# Minibinder substitutions against Reinekea blandensis acyloxyacyl hydrolase

Target, acyloxyacyl hydrolase from Reinekea blandensis: MLIICLQAQAWDREPAIAASVVSLLVWNPMQLNGVGFDQMSDHDFDRTRMLWLWGFDDSIKEWGWLTLEGHLELGFGQTTPTPPDVSIGLTPILEWTVERGPWRGFVETGLGAHYLTRTTHEDRDLSTHFQFGETLGAGARYKNLQLSLRFQHLSNGDIVKPNNGYNFYGIALKFWY

Starting minibinder: SELQAKIAILKAILYAMSDNLDENEEIITDSDELSEEEKDALKAFIAASHAIIDTKLDELDQA

Modelled complex:
């Protein structure tokens, strides 16, 4: 596959450039460190995403009982109800982790970029395909399985009005290997 | 064994991701808001993701 050729063509179109950069990032790190899904809601909107996960380090910083870790989360999925909207998002996640035996408890934060295929959902006017995503959550990991409750706020950052956005709340389940 | 259980769970997730990619490709193809260039870029992402998933599934078959 000639991702470089596809990226060169897409460089002439700003929205396609964002999608091509995400595609290149996924392709270049050939070694996934984990996979997952999330299921989140904002009123009647339900979003289900499959997640691709890359860990950068075992830890960014350690303070004895507290560890700062990071990973990159790429989410791809759809928001219902009708008409369905496809979304792709890339979020660097920071986890503040405490470890006890085989389990880890954590708080996660992230700031990422999301591309949504629709700019309007029923009474929600997003104004742009591109949205910033702010993630805050808390959860636990046992061996290879990780579960969190998350809040994710999507907005265009008031670059274009109106900026109605989303306030998604739900769960994320991750399996790392 | 624990390893076999981990492989089975991971394979199930990877197959679900592959199915989800196919569903999202249909939605992208039918979109009235995306340009053809945007559709092509997202479909390229879908193709690259299938390749990564297939590679991982092959690795798991040899584990």
């Amino acid at each position: 596959m000639l991702i470089i050729c596809l990226q060169a063509q897409a460089w002439d179109r700003e929205p396609a450039i964002a999608a091509s950069v995400v595609s290149l990032l996924v392709w270049n790190p050939m070694q996934l460190n984990g996979v997952g899904f999330d299921q989140m809601s904002d009123h009647d909107f339900d979003r289900t995403r499959m997640l691709w996960l890359w860990g950068f380090d075992d830890s960014i910083k350690e303070w004895g009982w507290l560890t700062l870790e990071g990973h990159l989360e790429l989410g791809f999925g759809q928001t219902t109800p009708t008409p369905p909207d496809v979304s792709i998002g890339l979020t660097p996640i920071l986890e503040w982790t405490v470890e006890r035996g085989p389990w880890r408890g954590f708080v996660e934060t992230g700031l990422g970029a999301h591309y949504l295929t629709r700019t309007t959902h029923e009474d929600r006017d997003l104004s742009t395909h591109f949205q910033f995503g702010e993630t805050l959550g808390a959860g636990a990991r046992y061996k290879n399985l990780q579960l969190s409750l998350r809040f994710q706020h999507l907005s265009n950052g008031d670059i274009v009005k109106p900026n109605n956005g989303y306030n998604f709340y739900g769960i994320a389940l991750k399996f790392w290997y | 064994s624990e390893l076999q259980a981990k492989i089975a769970i991971l394979k199930a997730i990877l197959y679900a991701m592959s199915d989800n990619l196919d569903e999202n490709e249909e939605i992208i193809t039918d979109s009235d808001e995306l340009s053809e260039e945007e559709k092509d870029a997202l479909k390229a992402f879908i193709a690259a993701s299938h390749a990564i998933i297939d590679t991982k599934l092959d690795e798991l078959d040899q584990a």

Every structure and effect here is a computed prediction, unconfirmed by experiment.

## The loop and the middle of helix 1

Round 1. After S31N, the binder is predicted to bind tighter. Ser31, in the binder's loop, has no steady contact, whereas asparagine hydrogen-bonds to the backbone of target Thr117. The longer amide side chain plausibly supplies the reach. S31N becomes the incumbent.

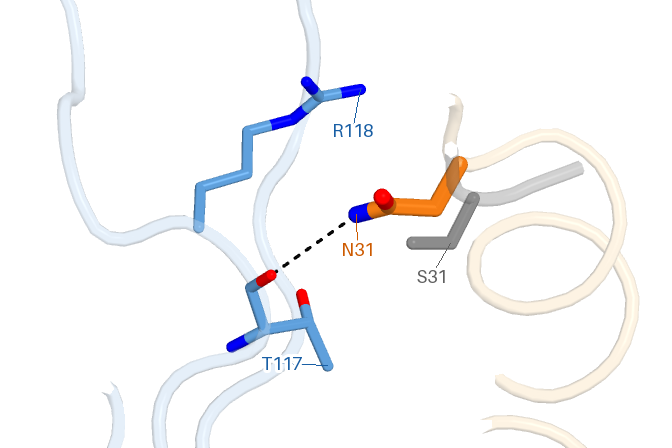
S31N beside target Thr117 and Arg118, with the old side chain gray, the new one orange and target residues blue. Dashes in these pictures mark polar contacts in a single prediction; the description keeps to bonds found in a majority of the models.

Round 2. Variant M17R with E59D shows a large loss in predicted affinity. Met17, in helix 1, packs against target Val35, Met50 and Trp52, while Glu59, in helix 2, has no steady partner. The variant cannot be placed reliably. A charge on that nonpolar patch is the likelier cause, though the substitutions are not separated. Both are dropped.

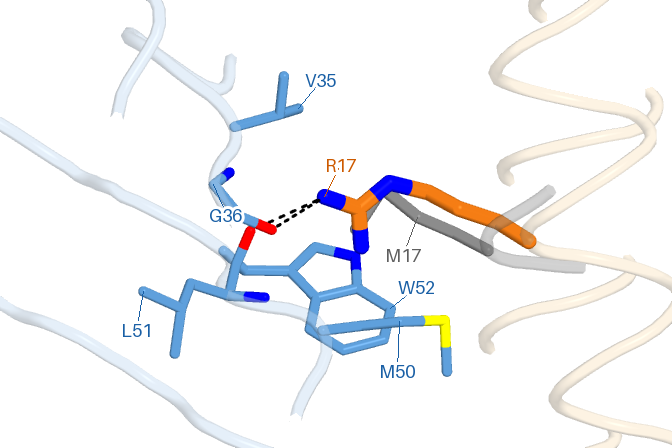
M17R with target Val35, Met50 and Trp52.

Round 3. Introduced into helix 2, E38L is about neutral for predicted binding. Glutamate only grazes target Tyr115; leucine packs against it and target Glu14. Meanwhile, binder Asp32 loses its salt bridge to target Arg118, perhaps offsetting the gain. The incumbent stays.

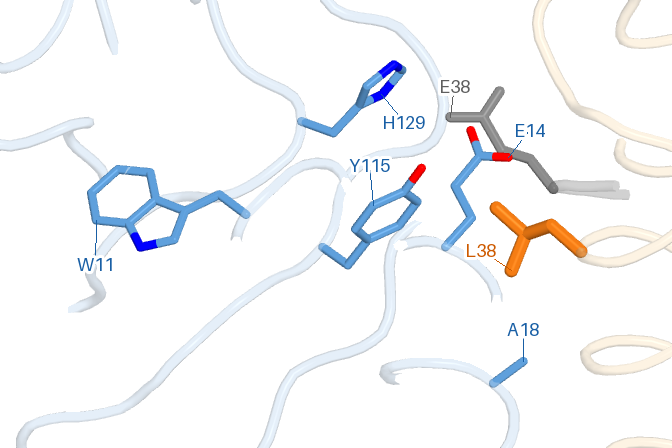
E38L with target Glu14 and Tyr115.

Round 4. After M17Y, the binder is expected to bind more loosely. Tyrosine keeps methionine's partners, adds target Gly36 and hydrogen-bonds to the backbones of target Gly36 and Leu51. Despite these and other gains, binder Leu21 comes off target Trp52, suggesting that the rigid ring disturbs neighboring packing. Met17 is retained.

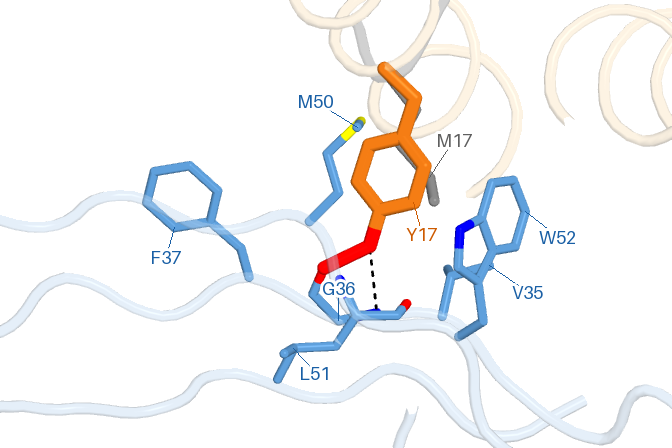
M17Y with target Val35, Gly36, Met50, Leu51 and Trp52.

Round 5. Variant E33I gives a loss in computed affinity. In the binder's loop, Glu33 forms a salt bridge with target Arg118 and a hydrogen bond to the backbone of target Thr119. Isoleucine still packs on the arginine but makes neither polar interaction, which probably explains the loss. Glu33 stays.

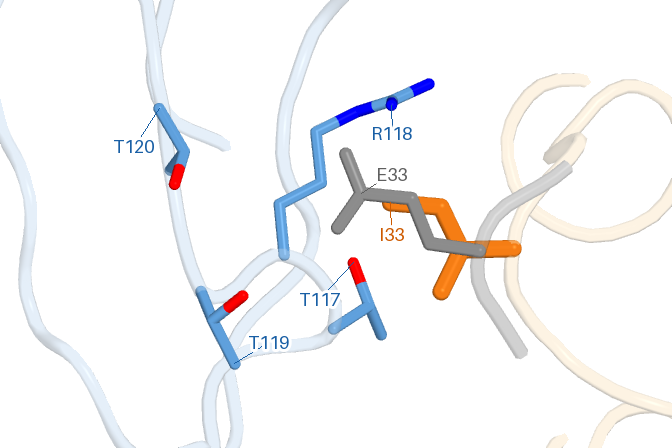
E33I with target Arg118 and Thr119.

Round 6. Introduced together, M17W and S49E are a setback for predicted binding. Tryptophan extends methionine's contacts to target Gly36 and Leu51. In helix 2, Ser49 only brushes target Trp52 and Phe76, while glutamate packs on and hydrogen-bonds to Trp52. Binder Leu21 again loses Trp52, echoing the tyrosine variant, but either substitution could be responsible. Neither is kept.

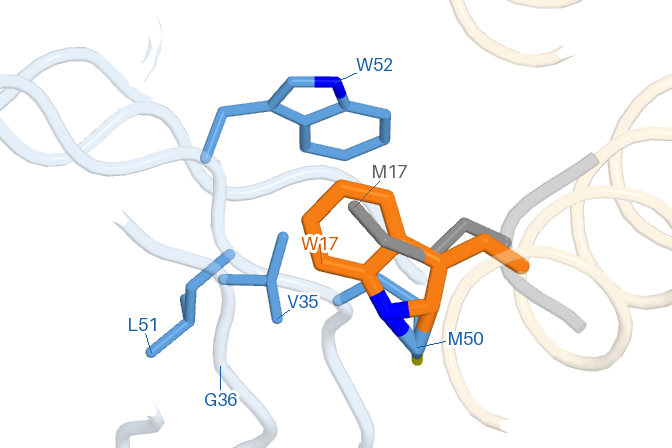
M17W with target Val35, Gly36, Met50, Leu51 and Trp52.

Round 7. After A16M, the modelled binder holds about as before. This helix 1 position barely reaches target Met50 with either side chain, so the extra length seems to find little to cover. Binder Asn31 gains a hydrogen bond to target Thr117, with no evident benefit. The incumbent stands.

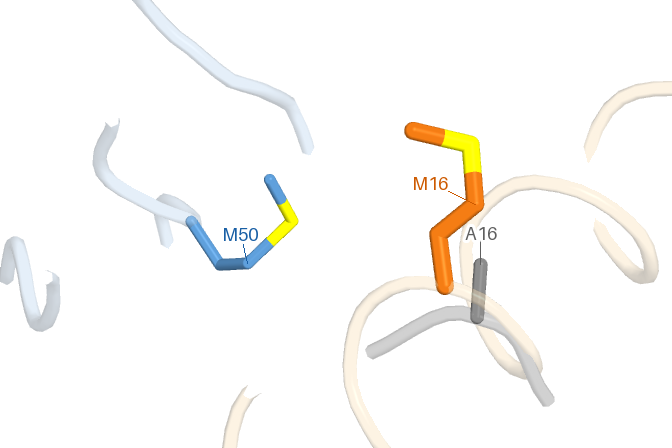
A16M beside target Met50.

Round 8. Variant M17L brings a loss in predicted affinity. No dependable pose emerges, so there are no contacts to compare with methionine's packing on target Val35, Met50 and Trp52. Leucine is also nonpolar, but shorter and branched. Across all four replacements, the inference is that this patch suits a slender, flexible, uncharged chain. Met17 remains.

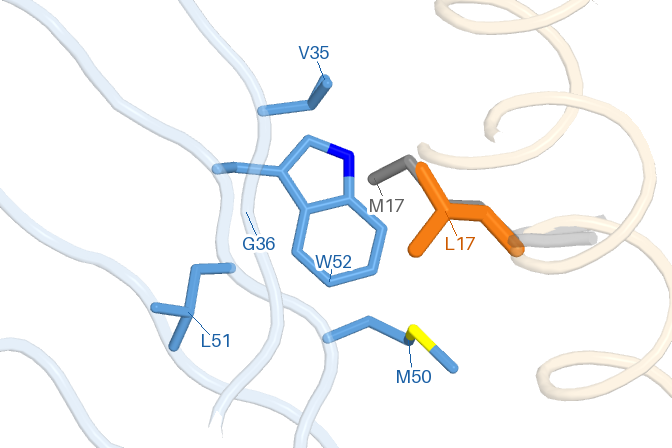
M17L with target Val35, Met50 and Trp52.

## The two helices around target Phe76 and Trp52

Round 9. Introduced as a pair, N24S and L42F improve predicted binding. In helix 1, serine keeps asparagine's packing on target Phe76 and Val86 and its hydrogen bond to target Gln78, but no longer packs on that glutamine. In helix 2, Leu42 touches only target Tyr115, whereas phenylalanine also reaches Phe76, Ile88 and Thr117. Binder Ile52 picks up target Met30. A broad ring filling a largely hydrophobic patch is an appealing explanation, but neither substitution is tested alone. Both join the incumbent.

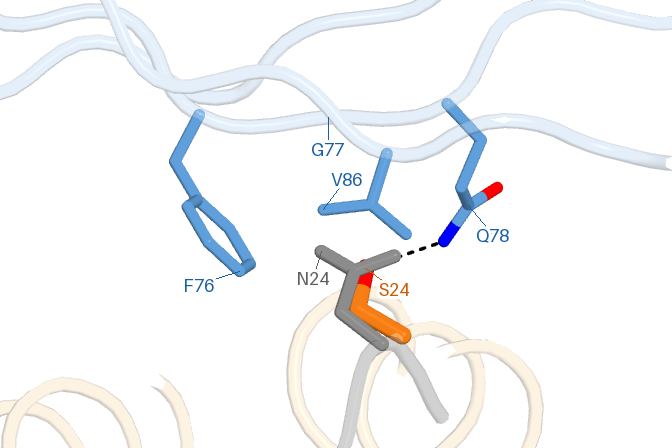
N24S with target Phe76, Gln78 and Val86.

Round 10. After E37I, the binder is expected to bind much as before. Neither side chain at this helix 2 position makes a steady target contact, so the added hydrophobicity apparently goes unused. Binder Ile52 loses target Met30 at no clear cost. The substitution is not carried forward.

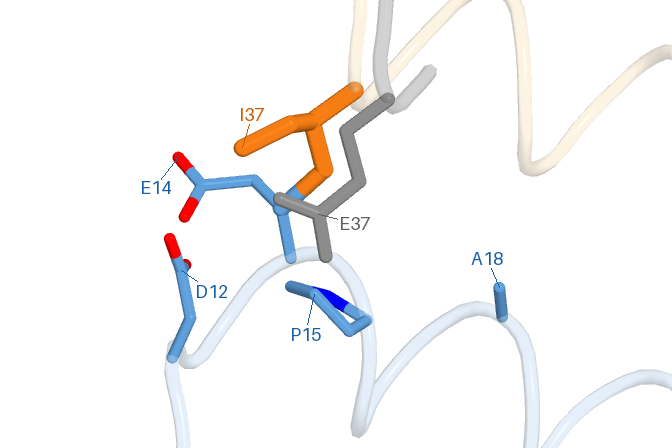
E37I with target Asp12, Glu14, Pro15 and Ala18.

Round 11. Variant F45P comes out with a loss in computed affinity. Phe45, in helix 2, lies against target Trp52, Leu74, Phe76 and Ile88; proline instead meets target Val22 and Ser23, and the pose shifts. Binder Ile27 and Asn31 gain contacts, while Leu21, Glu33 and Leu34 each lose one. Proline removes a large nonpolar surface and tends to distort helices, and both effects may contribute. Phe45 is retained.

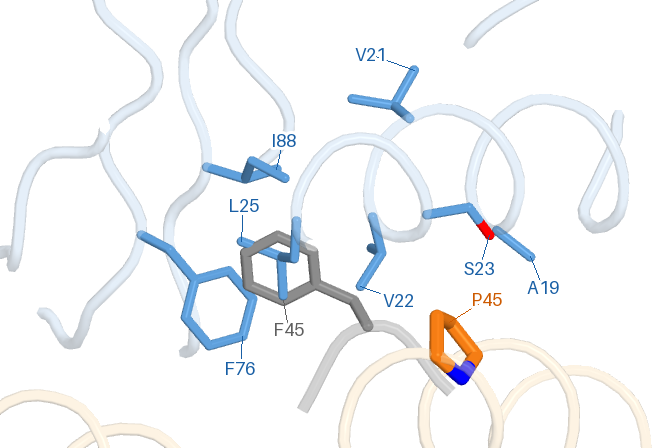
F45P with target Val22, Ser23, Phe76 and Ile88.

Round 12. Introduced together, E38D and S49W are a major setback for predicted binding. Glu38 hydrogen-bonds to target Tyr115 in the incumbent, but the shorter aspartate has no steady contact. Tryptophan keeps serine's contact with target Trp52 and adds target Trp54. Binder Asn20 gains a hydrogen bond to target Gln78, yet binder Phe45, Ile52 and Lys56 lose target Trp52, Met30 and Tyr177, respectively. The bulky ring may be wedging helix 2 away, though the aspartate's share is unknown. Both are discarded.

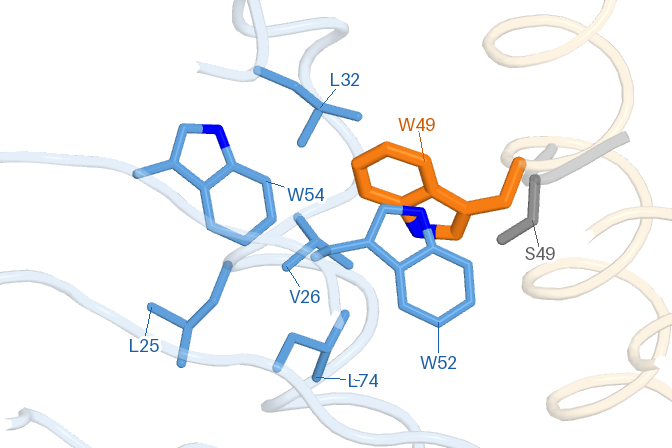
S49W with target Trp52 and Trp54.

## The surface from target Gln78 to Arg118 and Glu14

Round 13. After S24W, the binder is predicted to bind far more loosely. Tryptophan spreads over target Met50, Phe76, Gly77 and Gln78, but gives up serine's Val86 contact and hydrogen bond to Gln78. Binder Ile27 also comes off Gln78. Serine and asparagine both make that bond, so the site appears to suit a compact polar residue. Ser24 stays.

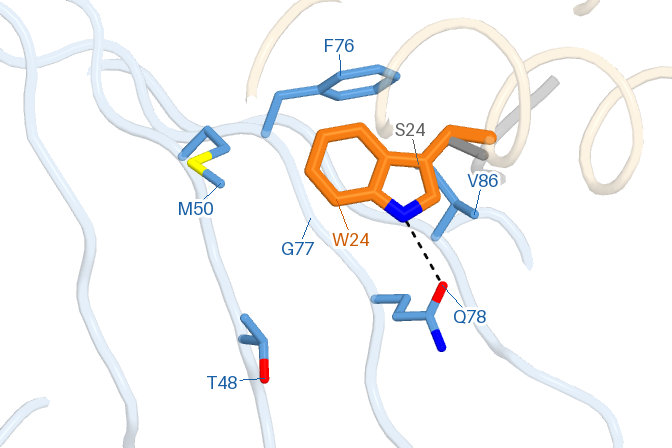
S24W with target Met50, Phe76, Gly77, Gln78 and Val86.

Round 14. Variant E33Y with S49T suffers a large loss in computed affinity. In the incumbent, Glu33 packs on target Arg118 and His129, forms its salt bridge and hydrogen-bonds to Thr119, while Ser49 rests on target Trp52. The variant's placement is too uncertain to read. Losing the carboxylate would fit the E33I result, but the branched threonine may also matter. Neither is adopted.

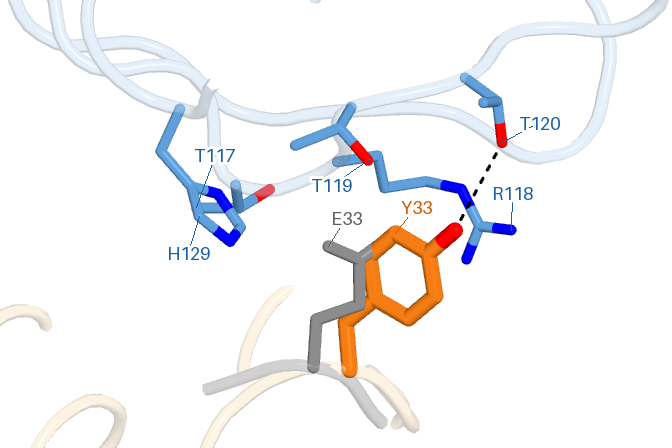
E33Y with target Arg118, Thr119 and His129.

Round 15. Introduced into helix 1, N20L is an improvement for predicted binding. Asn20 packs on target Met50 and has a backbone hydrogen bond with target Gln78. Leucine lacks that bond but packs against target Arg49, Met50 and Gln78, and binder Ile13, Ala16 and Met17 all gain target Phe37. This wider nonpolar contact seems to outweigh the losses: binder Leu21 on target Trp52, Ser24 on Val86, and Asn31's bond to the Thr117 backbone. N20L enters the incumbent.

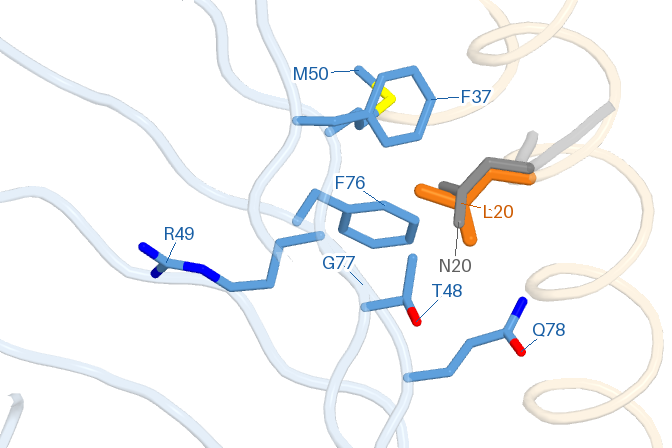
N20L with target Phe37, Arg49, Met50 and Gln78.

Round 16. After E37D, the modelled binder performs about as before. Aspartate, like glutamate and isoleucine, finds no steady target partner here, which fits a position of little importance to the interface. Glu37 is kept.

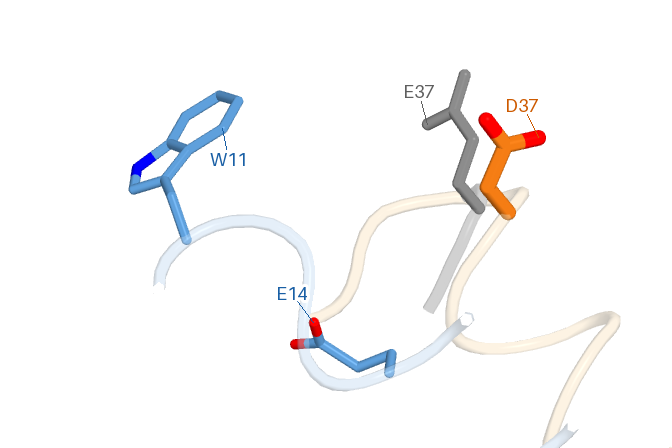
E37D with target Trp11 and Glu14.

## What the target wants

The best design carries N20L, N24S, S31N and L42F. Its predicted binding is far better than the start's, and its interface is modelled with confidence.

Final sequence: SELQAKIAILKAILYAMSDLLDESEEIITDNDELSEEEKDAFKAFIAASHAIIDTKLDELDQA

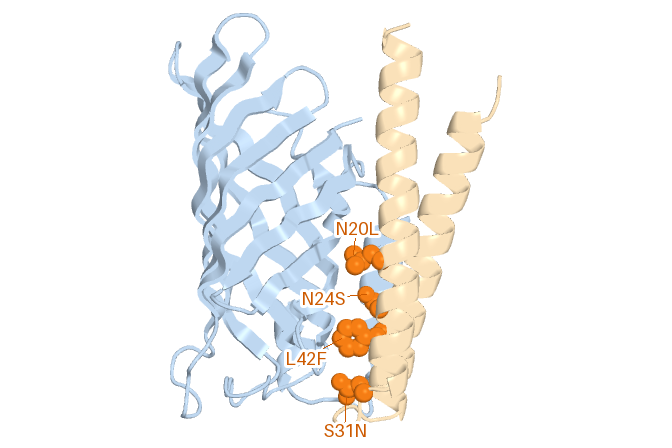
The final complex, with the target pale blue, the binder pale orange and side chains that differ from the start as orange spheres.

The predictions favor a fitted hydrophobic face along the target's strands. In binder helix 1, flexible Met17 covers target Val35, Phe37, Met50 and Trp52, with nonpolar Leu20 alongside on Met50. In helix 2, aromatic Phe42 and Phe45 share target Phe76 and Ile88, although the evidence for Phe42 is tied to Ser24.

Around that face, the predictions favor specific polar residues: a small hydrogen-bonding side chain at binder position 24 for target Gln78, and a carboxylate at 33 for target Arg118 and Thr119. Asparagine is preferred to serine at 31, though its original hydrogen bond is absent from the final model. Serine remains the cautious choice at 49, where replacements are only tested in pairs. Position 37 tolerates both replacements tried, as 16 does methionine and 38 leucine.

The models argue against rings, branching or probably charge at binder position 17, tryptophan at 24, losing the charge at 33, and proline at 45. Extra contacts from a larger side chain are no guarantee of better predicted binding, especially when its neighbors lose theirs.